The target is a bacterial Roadblock/LAMTOR2 domain-containing protein.

Target sequence: MDFRGILLEMIHNVEGSIASSFCGIDGIGVETVVLDKDIDANEAEVEISTMLKVIGEIANNLQAGNIRSFIFEAEKFNGLLEKCGNDYFICILLKPESNIGKARYVLRKYAKMIEKEI

Starting nanobody sequence: QVQLQESGGGLVQAGDSLRLSCAASGRTSRIAAMGWFRQAPGKEREFVAASYKSNFYTDSVKGRFTISRNNAKNTVYLQMNSLKPEDTAVYYCVAVELRPVGSGGVYQVDMYWGQGTQVTVSS

Here is the predicted structure of the unmutated complex.
Amino acid sequence: MDFRGILLEMIHNVEGSIASSFCGIDGIGVETVVLDKDIDANEAEVEISTMLKVIGEIANNLQAGNIRSFIFEAEKFNGLLEKCGNDYFICILLKPESNIGKARYVLRKYAKMIEKEI
Amino acid sequence: QVQLQESGGGLVQAGDSLRLSCAASGRTSRIAAMGWFRQAPGKEREFVAASYKSNFYTDSVKGRFTISRNNAKNTVYLQMNSLKPEDTAVYYCVAVELRPVGSGGVYQVDMYWGQGTQVTVSS
Repeated sequence: MDFRGILLEMIHNVEGSIASSFCGIDGIGVETVVLDKDIDANEAEVEISTMLKVIGEIANNLQAGNIRSFIFEAEKFNGLLEKCGNDYFICILLKPESNIGKARYVLRKYAKMIEKEI
Repeated sequence: QVQLQESGGGLVQAGDSLRLSCAASGRTSRIAAMGWFRQAPGKEREFVAASYKSNFYTDSVKGRFTISRNNAKNTVYLQMNSLKPEDTAVYYCVAVELRPVGSGGVYQVDMYWGQGTQVTVSS
């Protein structure tokens, strides 16, 4: 499976894409591609990884079961995460004026596509 | 530095076919993917197709457009069949480098764009 190609395709289908990542539910990154040259690529990967760990801890503490998706909106960028199979997430960062609804649709589409291949 | 030159655009009737070509020159050894975007009048630029290790298409062109790549010539082609008026746009060639940064698994996307070729599909 070529995760870099899938991540590239995903971010090019959503206007305003900053970066996308495929990572484990433990926050360990598998592949991350960064489109926006103004964003520090390594810092973005670290922060996505940290966010996944915190969300997982919160879900565990609340006995909520497995996280399926997560969306946050902030002044400088938005983030969406979608569960991919049992052990992974696919993530996308977007500029704040981006189309969240389209991004969510695209993210779910690619998560299902990857899930069939793992 | 990568330079891209598109060709093959034109005016055609609905149902016709066109083949676009894009040749890359300059420092081409690091190109990971080549592809096509398009921009219709009054619309945002949209992804059409890309050739990486496999081929990817936007939903509206699947089954009608075929991307192919000749790596020896650093050239990408877009065969466009069953053209519709809604395919009318300026088509831009893109070359993509995936530049590794920092620790493994993190890549910066560097994109190089052509000047575009007009495709007009009349009804």

All structures and effects on binding described here are computed predictions, not measurements.

## Mutant 1: G102E/S103G/D110Y

With G102E/S103G/D110Y, binding is expected to decrease sharply relative to the starting sequence, which remains the working design. In the binder's CDR3, G102 and S103 originally only graze target N42, whereas D110 forms a salt bridge with target K37. Tyrosine cannot supply that charge, a plausible cost, but the mutant has no reliable pose in which to check this.

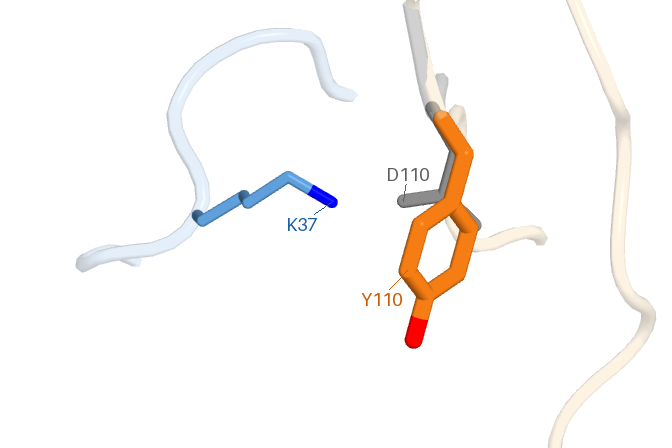
D110Y near target K37, with the mutant laid onto the earlier pose (old side chain gray, new orange, target residues blue). The close-ups each come from a single predicted structure, whose polar contacts are dashed; some don't hold up in repeat predictions, and the text doesn't count them.

## Mutant 2: V106T/Q108D

After V106T/Q108D, the binder is predicted to hold the target far more loosely than the working design does. In CDR3, V106 originally rests against target A41 and E45, and Q108 hydrogen-bonds to the backbone of target V34 and L35. The shorter, charged aspartate may be unable to replace those bonds, although the mutant cannot be placed with confidence.

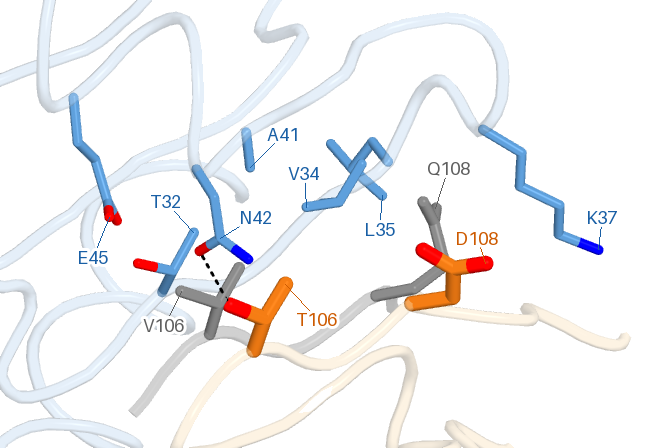
V106T/Q108D among target T32, V34, L35, A41 and E45.

## Mutant 3: S103R/M111R

The predicted effect of S103R/M111R on binding is strongly positive, and this mutant becomes the working design. In CDR3, R103 trades a glancing contact with target N42 for a salt bridge with target E45. Binder R111 keeps the methionine's packing against target L35 but not against H12. The new charge pair is a plausible source of the gain, though neither substitution is tested alone.

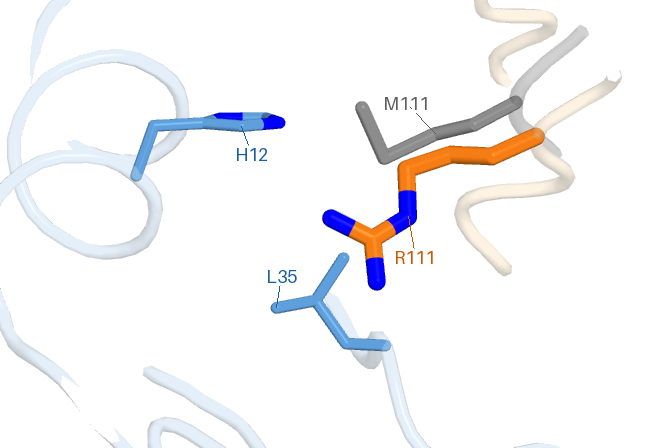
M111R beside target H12 and L35.

## Mutant 4: F56R/Y107H

Once F56R/Y107H is introduced, binding is expected to fall far below that of the working design. In CDR2, R56 exchanges packing against target L8 and E9 for a salt bridge with E9. In CDR3, H107 retains the tyrosine's hydrogen bond and packing with target R4, along with its backbone bonds to target T32 and V34. Binder framework residue F47 shifts from target H12 and N13 to E9, so disturbed packing may outweigh the added charge pair.

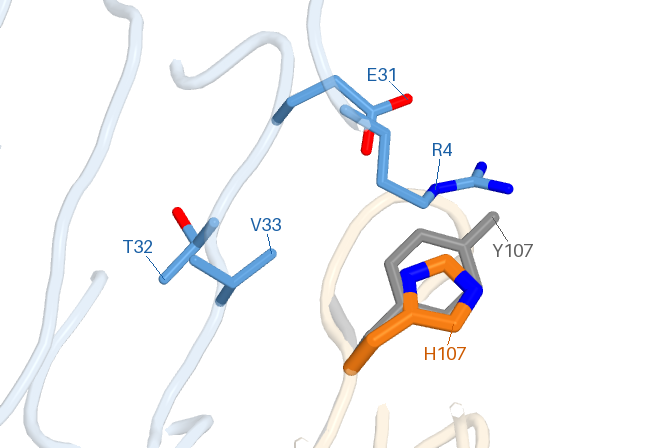
Y107H beside target R4, E31, T32 and V33.

## Mutant 5: Y57R/D59E

After Y57R/D59E, the modelled grip on the target is looser than that of the working design. CDR2 position 57 stays peripheral, brushing target N13 before and E9 afterwards. Binder D59 forms a salt bridge with target K109, whereas E59 finds no stable partner. Since the charge is conserved, side-chain length may matter here.

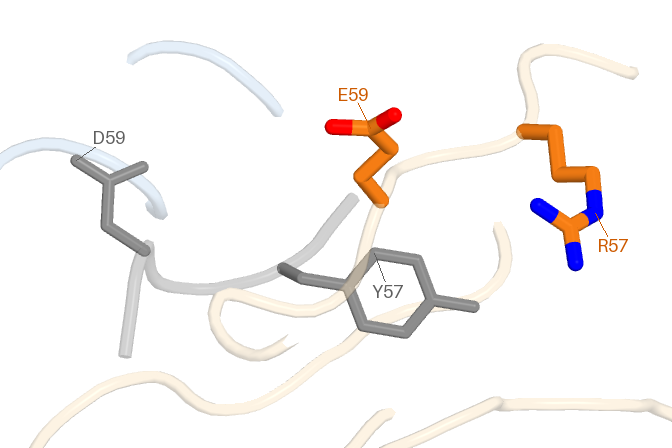
Y57R/D59E, with the old binder laid onto the new pose and no target residue near enough to draw.

## Mutant 6: R103K/V109T

The computed effect of R103K/V109T on binding is strongly negative. In the working design's CDR3, R103 pairs with target E45, while V109 nestles against target L8, V34 and L35 and shares backbone hydrogen bonding with V34. Threonine would bring a hydroxyl into this nonpolar patch, and lysine would alter the geometry of the salt bridge. Both explanations are tentative because the mutant yields no dependable pose.

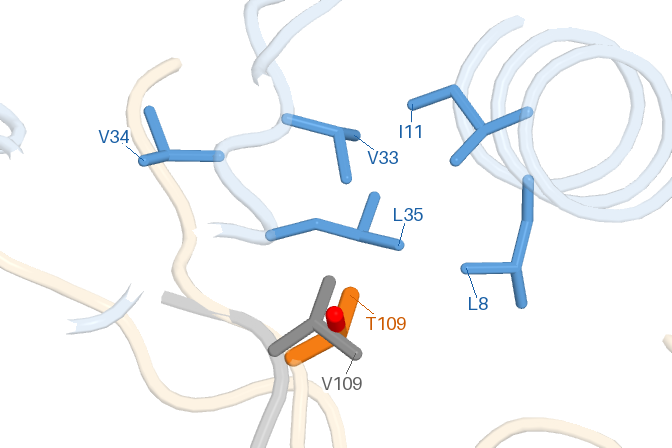
V109T among target L8, I11, V33, V34 and L35.

## Mutant 7: F56Y/G102S/Y107I

With F56Y/G102S/Y107I, binding is expected to drop steeply relative to the working design. Binder I107 keeps the backbone pairing and lies against target R4 and V33, but its side chain cannot hydrogen-bond to R4. Binder Y56 retains target E9 while losing L8, and S102, like the glycine, only skims target N42. Removing the polar aromatic side chain next to R4 may account for part of the decline.

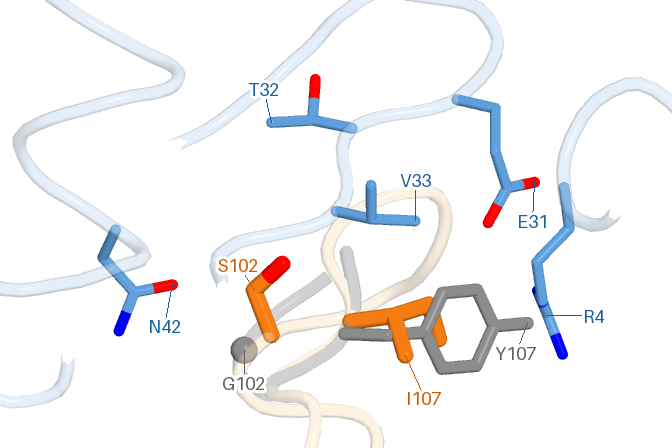
Y107I and G102S with target R4, E31, T32, V33 and N42.

## Mutant 8: A33E/Q108Y

After A33E/Q108Y, the binder is predicted to hold the target more tightly than the working design does, and both substitutions are carried forward. In CDR1, where A33 has no lasting contact, E33 reaches target H12 with a hydrogen bond. In CDR3, Y108 lays its ring against target V34, K37 and A41, and bonds to the backbone of target I39 and A41 instead of V34 and L35. Either the new polar contact or the broader packing could be responsible.

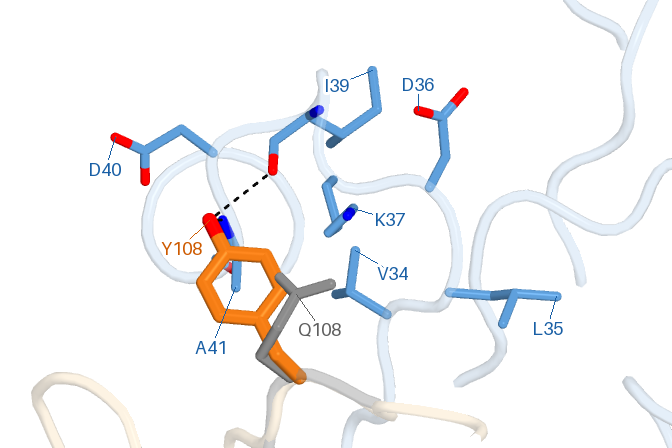
Q108Y beside target V34, L35, K37, I39 and A41.

## Mutant 9: F56R/V96T

The predicted effect of F56R/V96T on binding is negative. Binder R56 again forms a salt bridge with target E9, and its packing moves from target G5 to I6. CDR3 position 96 only grazes target L8 and H12, whether as valine or threonine. These contacts do not readily explain the loss.

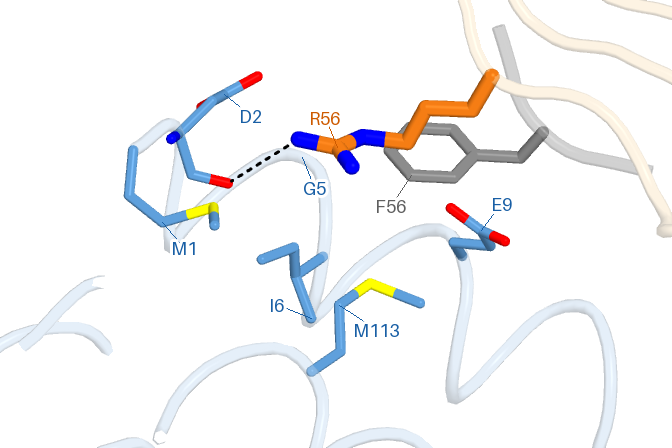
F56R near target D2, G5, I6 and E9.

## Mutant 10: K53I/L98P

Once K53I/L98P is introduced, binding is expected to decrease greatly relative to the working design. In CDR2, I53 stays against target D2 and removes a positive charge from the vicinity of target R4, which ought to be harmless. In CDR3, P98 retains target R4 but loses the leucine's contact with target L8, as does binder Y52. Poorer coverage of L8, perhaps with a loop constrained by proline, is the likelier cause.

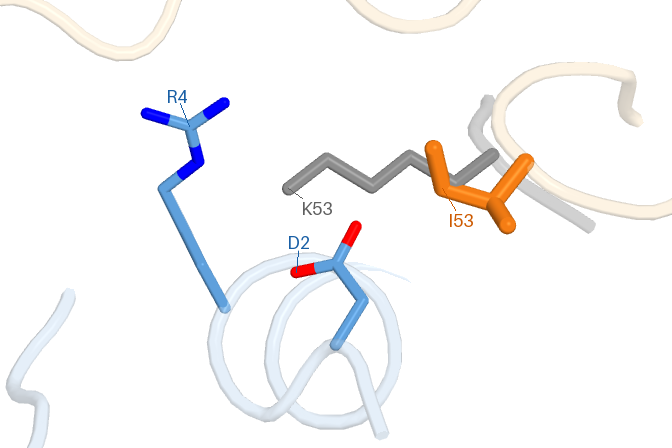
K53I beside target D2 and R4.

## Mutant 11: K53Y/D59Y/Y107R

After K53Y/D59Y/Y107R, the binder is expected to hold on more loosely than the working design. Binder Y53 still lies against target D2, but Y59 forfeits the aspartate's salt bridge with target K109 and hydrogen bond to target Y105. Binder R107 preserves the backbone pairing while replacing a hydrogen bond to target R4 with a nearby like charge. Lost attraction and added repulsion may both contribute.

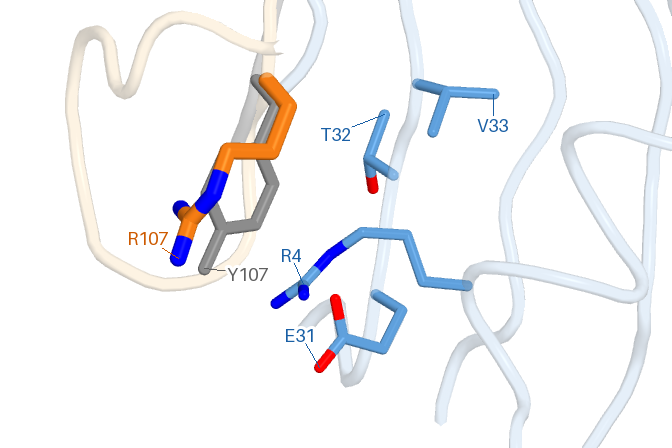
Y107R beside target R4, E31, T32 and V33.

## Mutant 12: K53L/F56R/V101P

The modelled effect of K53L/F56R/V101P on binding is strongly negative. Binder L53 keeps contact with target D2, R56 pairs with target E9, and P101 in CDR3 settles against target N42. Elsewhere, binder Y52 loses target D2 and G5, and Y108 loses its bond to target I39. F56R thus accompanies a loss for a third time, which suggests a poor fit without isolating it.

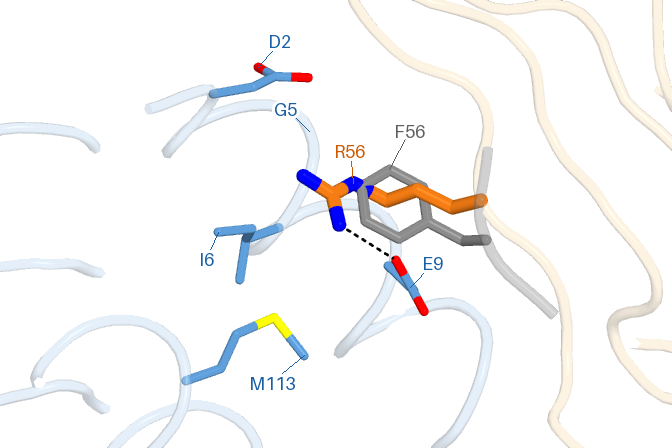
F56R with target D2, G5, I6, E9 and M113.

## Mutant 13: Y52F/F56Y

With Y52F/F56Y, binding is expected to stay about level with the working design, which is retained. In CDR2, F52 covers target D2, R4, G5 and L8 just as the tyrosine does. Binder Y56 keeps target G5 and E9, adding contact with I6 and a hydrogen bond to D2. The rings appear to matter more than their hydroxyls, although opposing effects could cancel.

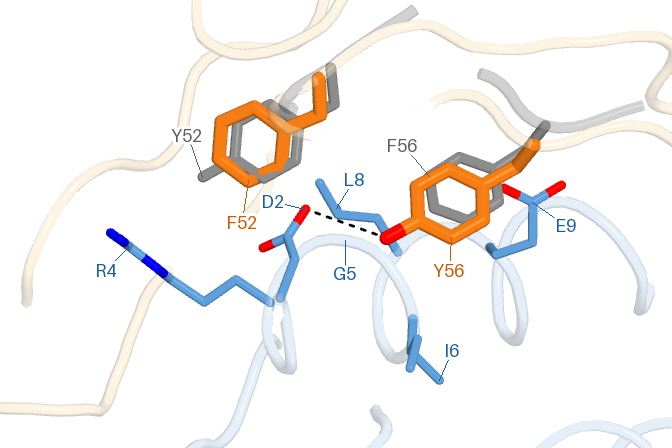
Y52F/F56Y against target D2, R4, G5, I6, L8 and E9.

## Mutant 14: G105D/Y107E

After G105D/Y107E, the predicted hold on the target is far looser than that of the working design. Both CDR3 positions keep their backbone bonds to the target strand, and E107 gains a salt bridge with target R4. However, E107 also approaches target E31, while D105 lies near target E45. Repulsion from these acidic neighbours may dominate, compounded by the loss of a ring and of glycine's flexibility.

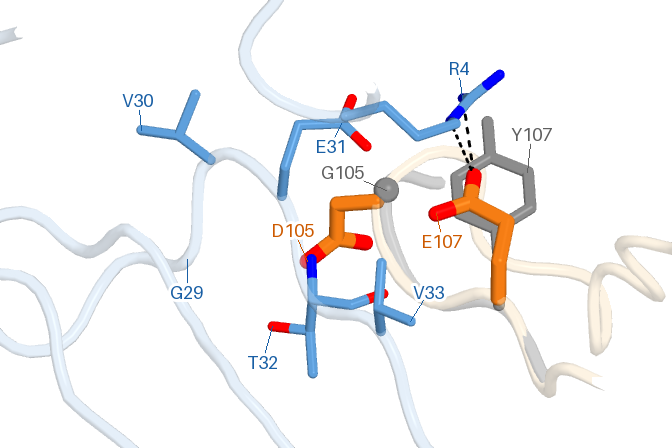
G105D/Y107E near target R4, E31, T32 and V33.

## Mutant 15: Y52F/R111N

The computed effect of Y52F/R111N on binding is negative. The shorter N111 scarcely reaches target L35, against which the arginine packs, and binder V109 loses target I11. Binder F52 now only brushes target D2, R4 and G5. Because F52 packs fully in mutant 13, R111N or the combination is more suspect than Y52F alone.

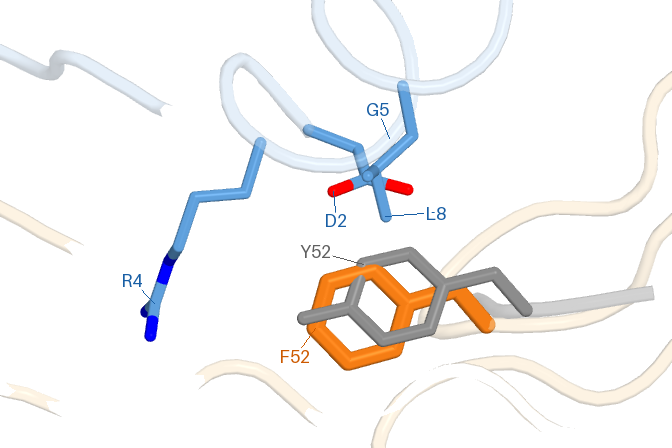
Y52F near target D2, R4, G5 and L8.

## Mutant 16: Y52K/F56N/Y107W

Once Y52K/F56N/Y107W is introduced, binding is expected to decline sharply from that of the working design. Binder K52 abandons the tyrosine's broad packing for a salt bridge with target E9 and a bond to the backbone of target G5, while N56 retains only E9. Binder W107 stays against target R4 but hydrogen-bonds to target E31 instead. Stripping both CDR2 rings from the target helix is a plausible cause.

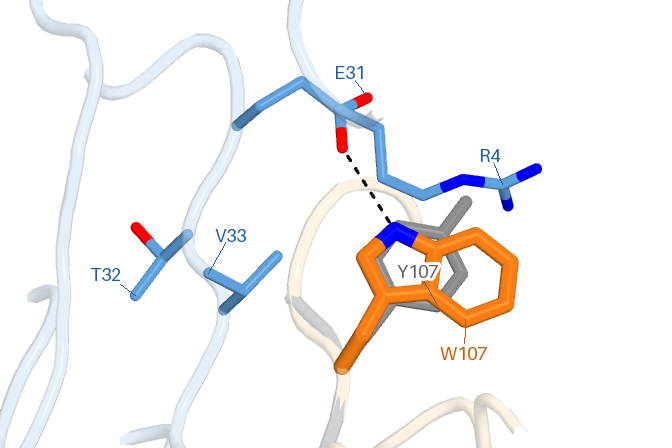
Y107W beside target R4, E31, T32 and V33.

## Mutant 17: F56K/V101E/Y107W

After F56K/V101E/Y107W, the binder is predicted to hold on about as tightly as the working design, which stays unchanged. Binder K56 loses target G5 but forms a salt bridge with E9, and E101 gives up the valine's faint contacts with target A41 and N42. Binder W107 again rests on target R4 and bonds to E31. Tryptophan at 107 and a nonaromatic residue at 56 can therefore be tolerated, pointing to Y52K or F56N in the preceding loss.

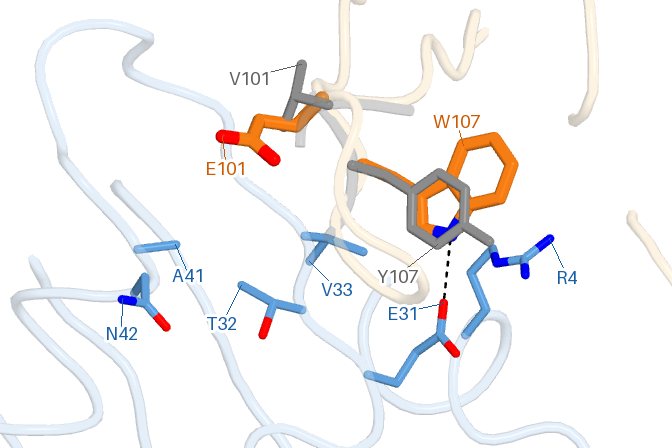
Y107W and V101E with target R4, E31, A41 and N42.

## Mutant 18: K53T/R99T/V106T

The predicted effect of K53T/R99T/V106T on binding is positive, and all three substitutions are kept. Binder T53 hydrogen-bonds to target D2 and removes the like charge near target R4, while CDR3 position 99 has no persistent contact before or after. Binder T106 stays against target T32 and exchanges packing with A41 and E45 for a hydrogen bond to N42. These polar gains may outweigh binder Y108's lost contacts with target I39 and A41. V106T also occurs in mutant 2, making Q108D the likelier liability there.

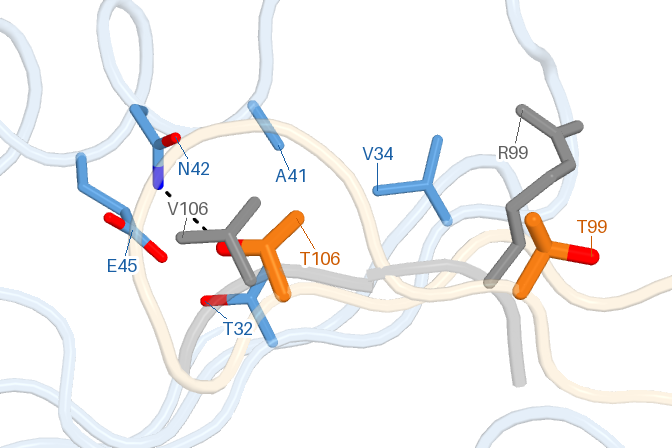
V106T and R99T with target T32, V34, A41, N42 and E45.

## The final design and the target's preferences

Mutant 18 is the best design overall. It carries A33E/K53T/R99T/S103R/V106T/Q108Y/M111R, has a confidently modelled interface, and is predicted to bind far better than the starting nanobody.

Final sequence: QVQLQESGGGLVQAGDSLRLSCAASGRTSRIAEMGWFRQAPGKEREFVAASYTSNFYTDSVKGRFTISRNNAKNTVYLQMNSLKPEDTAVYYCVAVELTPVGRGGTYYVDRYWGQGTQVTVSS

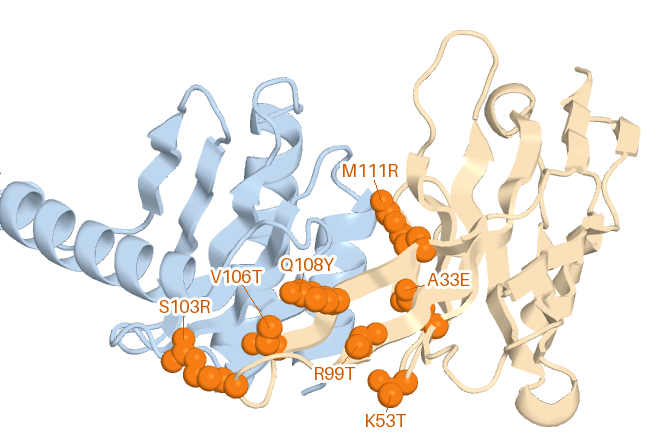
The final complex, with the target pale blue, the binder pale orange and side chains that differ from the start as orange spheres.

The predictions favor a CDR3 that pairs its backbone with target T32 and V34 through binder positions 105, 107 and 109. Side-chain preferences are inferences, since every mutant combines substitutions. The favored segment has glycine at 105, threonine or valine at 106, tyrosine or possibly tryptophan at 107 against target R4, and tyrosine at 108 over target V34 and K37. Nonpolar binder residues L98 and V109 cover target L8.

Along the target helix, the predictions favor an aromatic ring at binder position 52, a small neutral hydrogen-bonding residue at 53 and phenylalanine at 56, where tyrosine and lysine can be tolerated. Binder E33, F37 and F47 surround target H12. Aspartates at binder positions 59 and 110 complement target K109 and K37. Arginines at 103 and 111 are favored as a pair: in the final model, R111 bonds to target H12, although the earlier salt bridge from R103 is no longer evident.

The predictions argue against acidic residues at binder positions 105, 107 and 108, smaller or positively charged replacements for Y107, a polar residue at 109, proline at 98, arginine at 56, and replacement of D59 or D110. They generally disfavor gaining a salt bridge at the expense of established packing.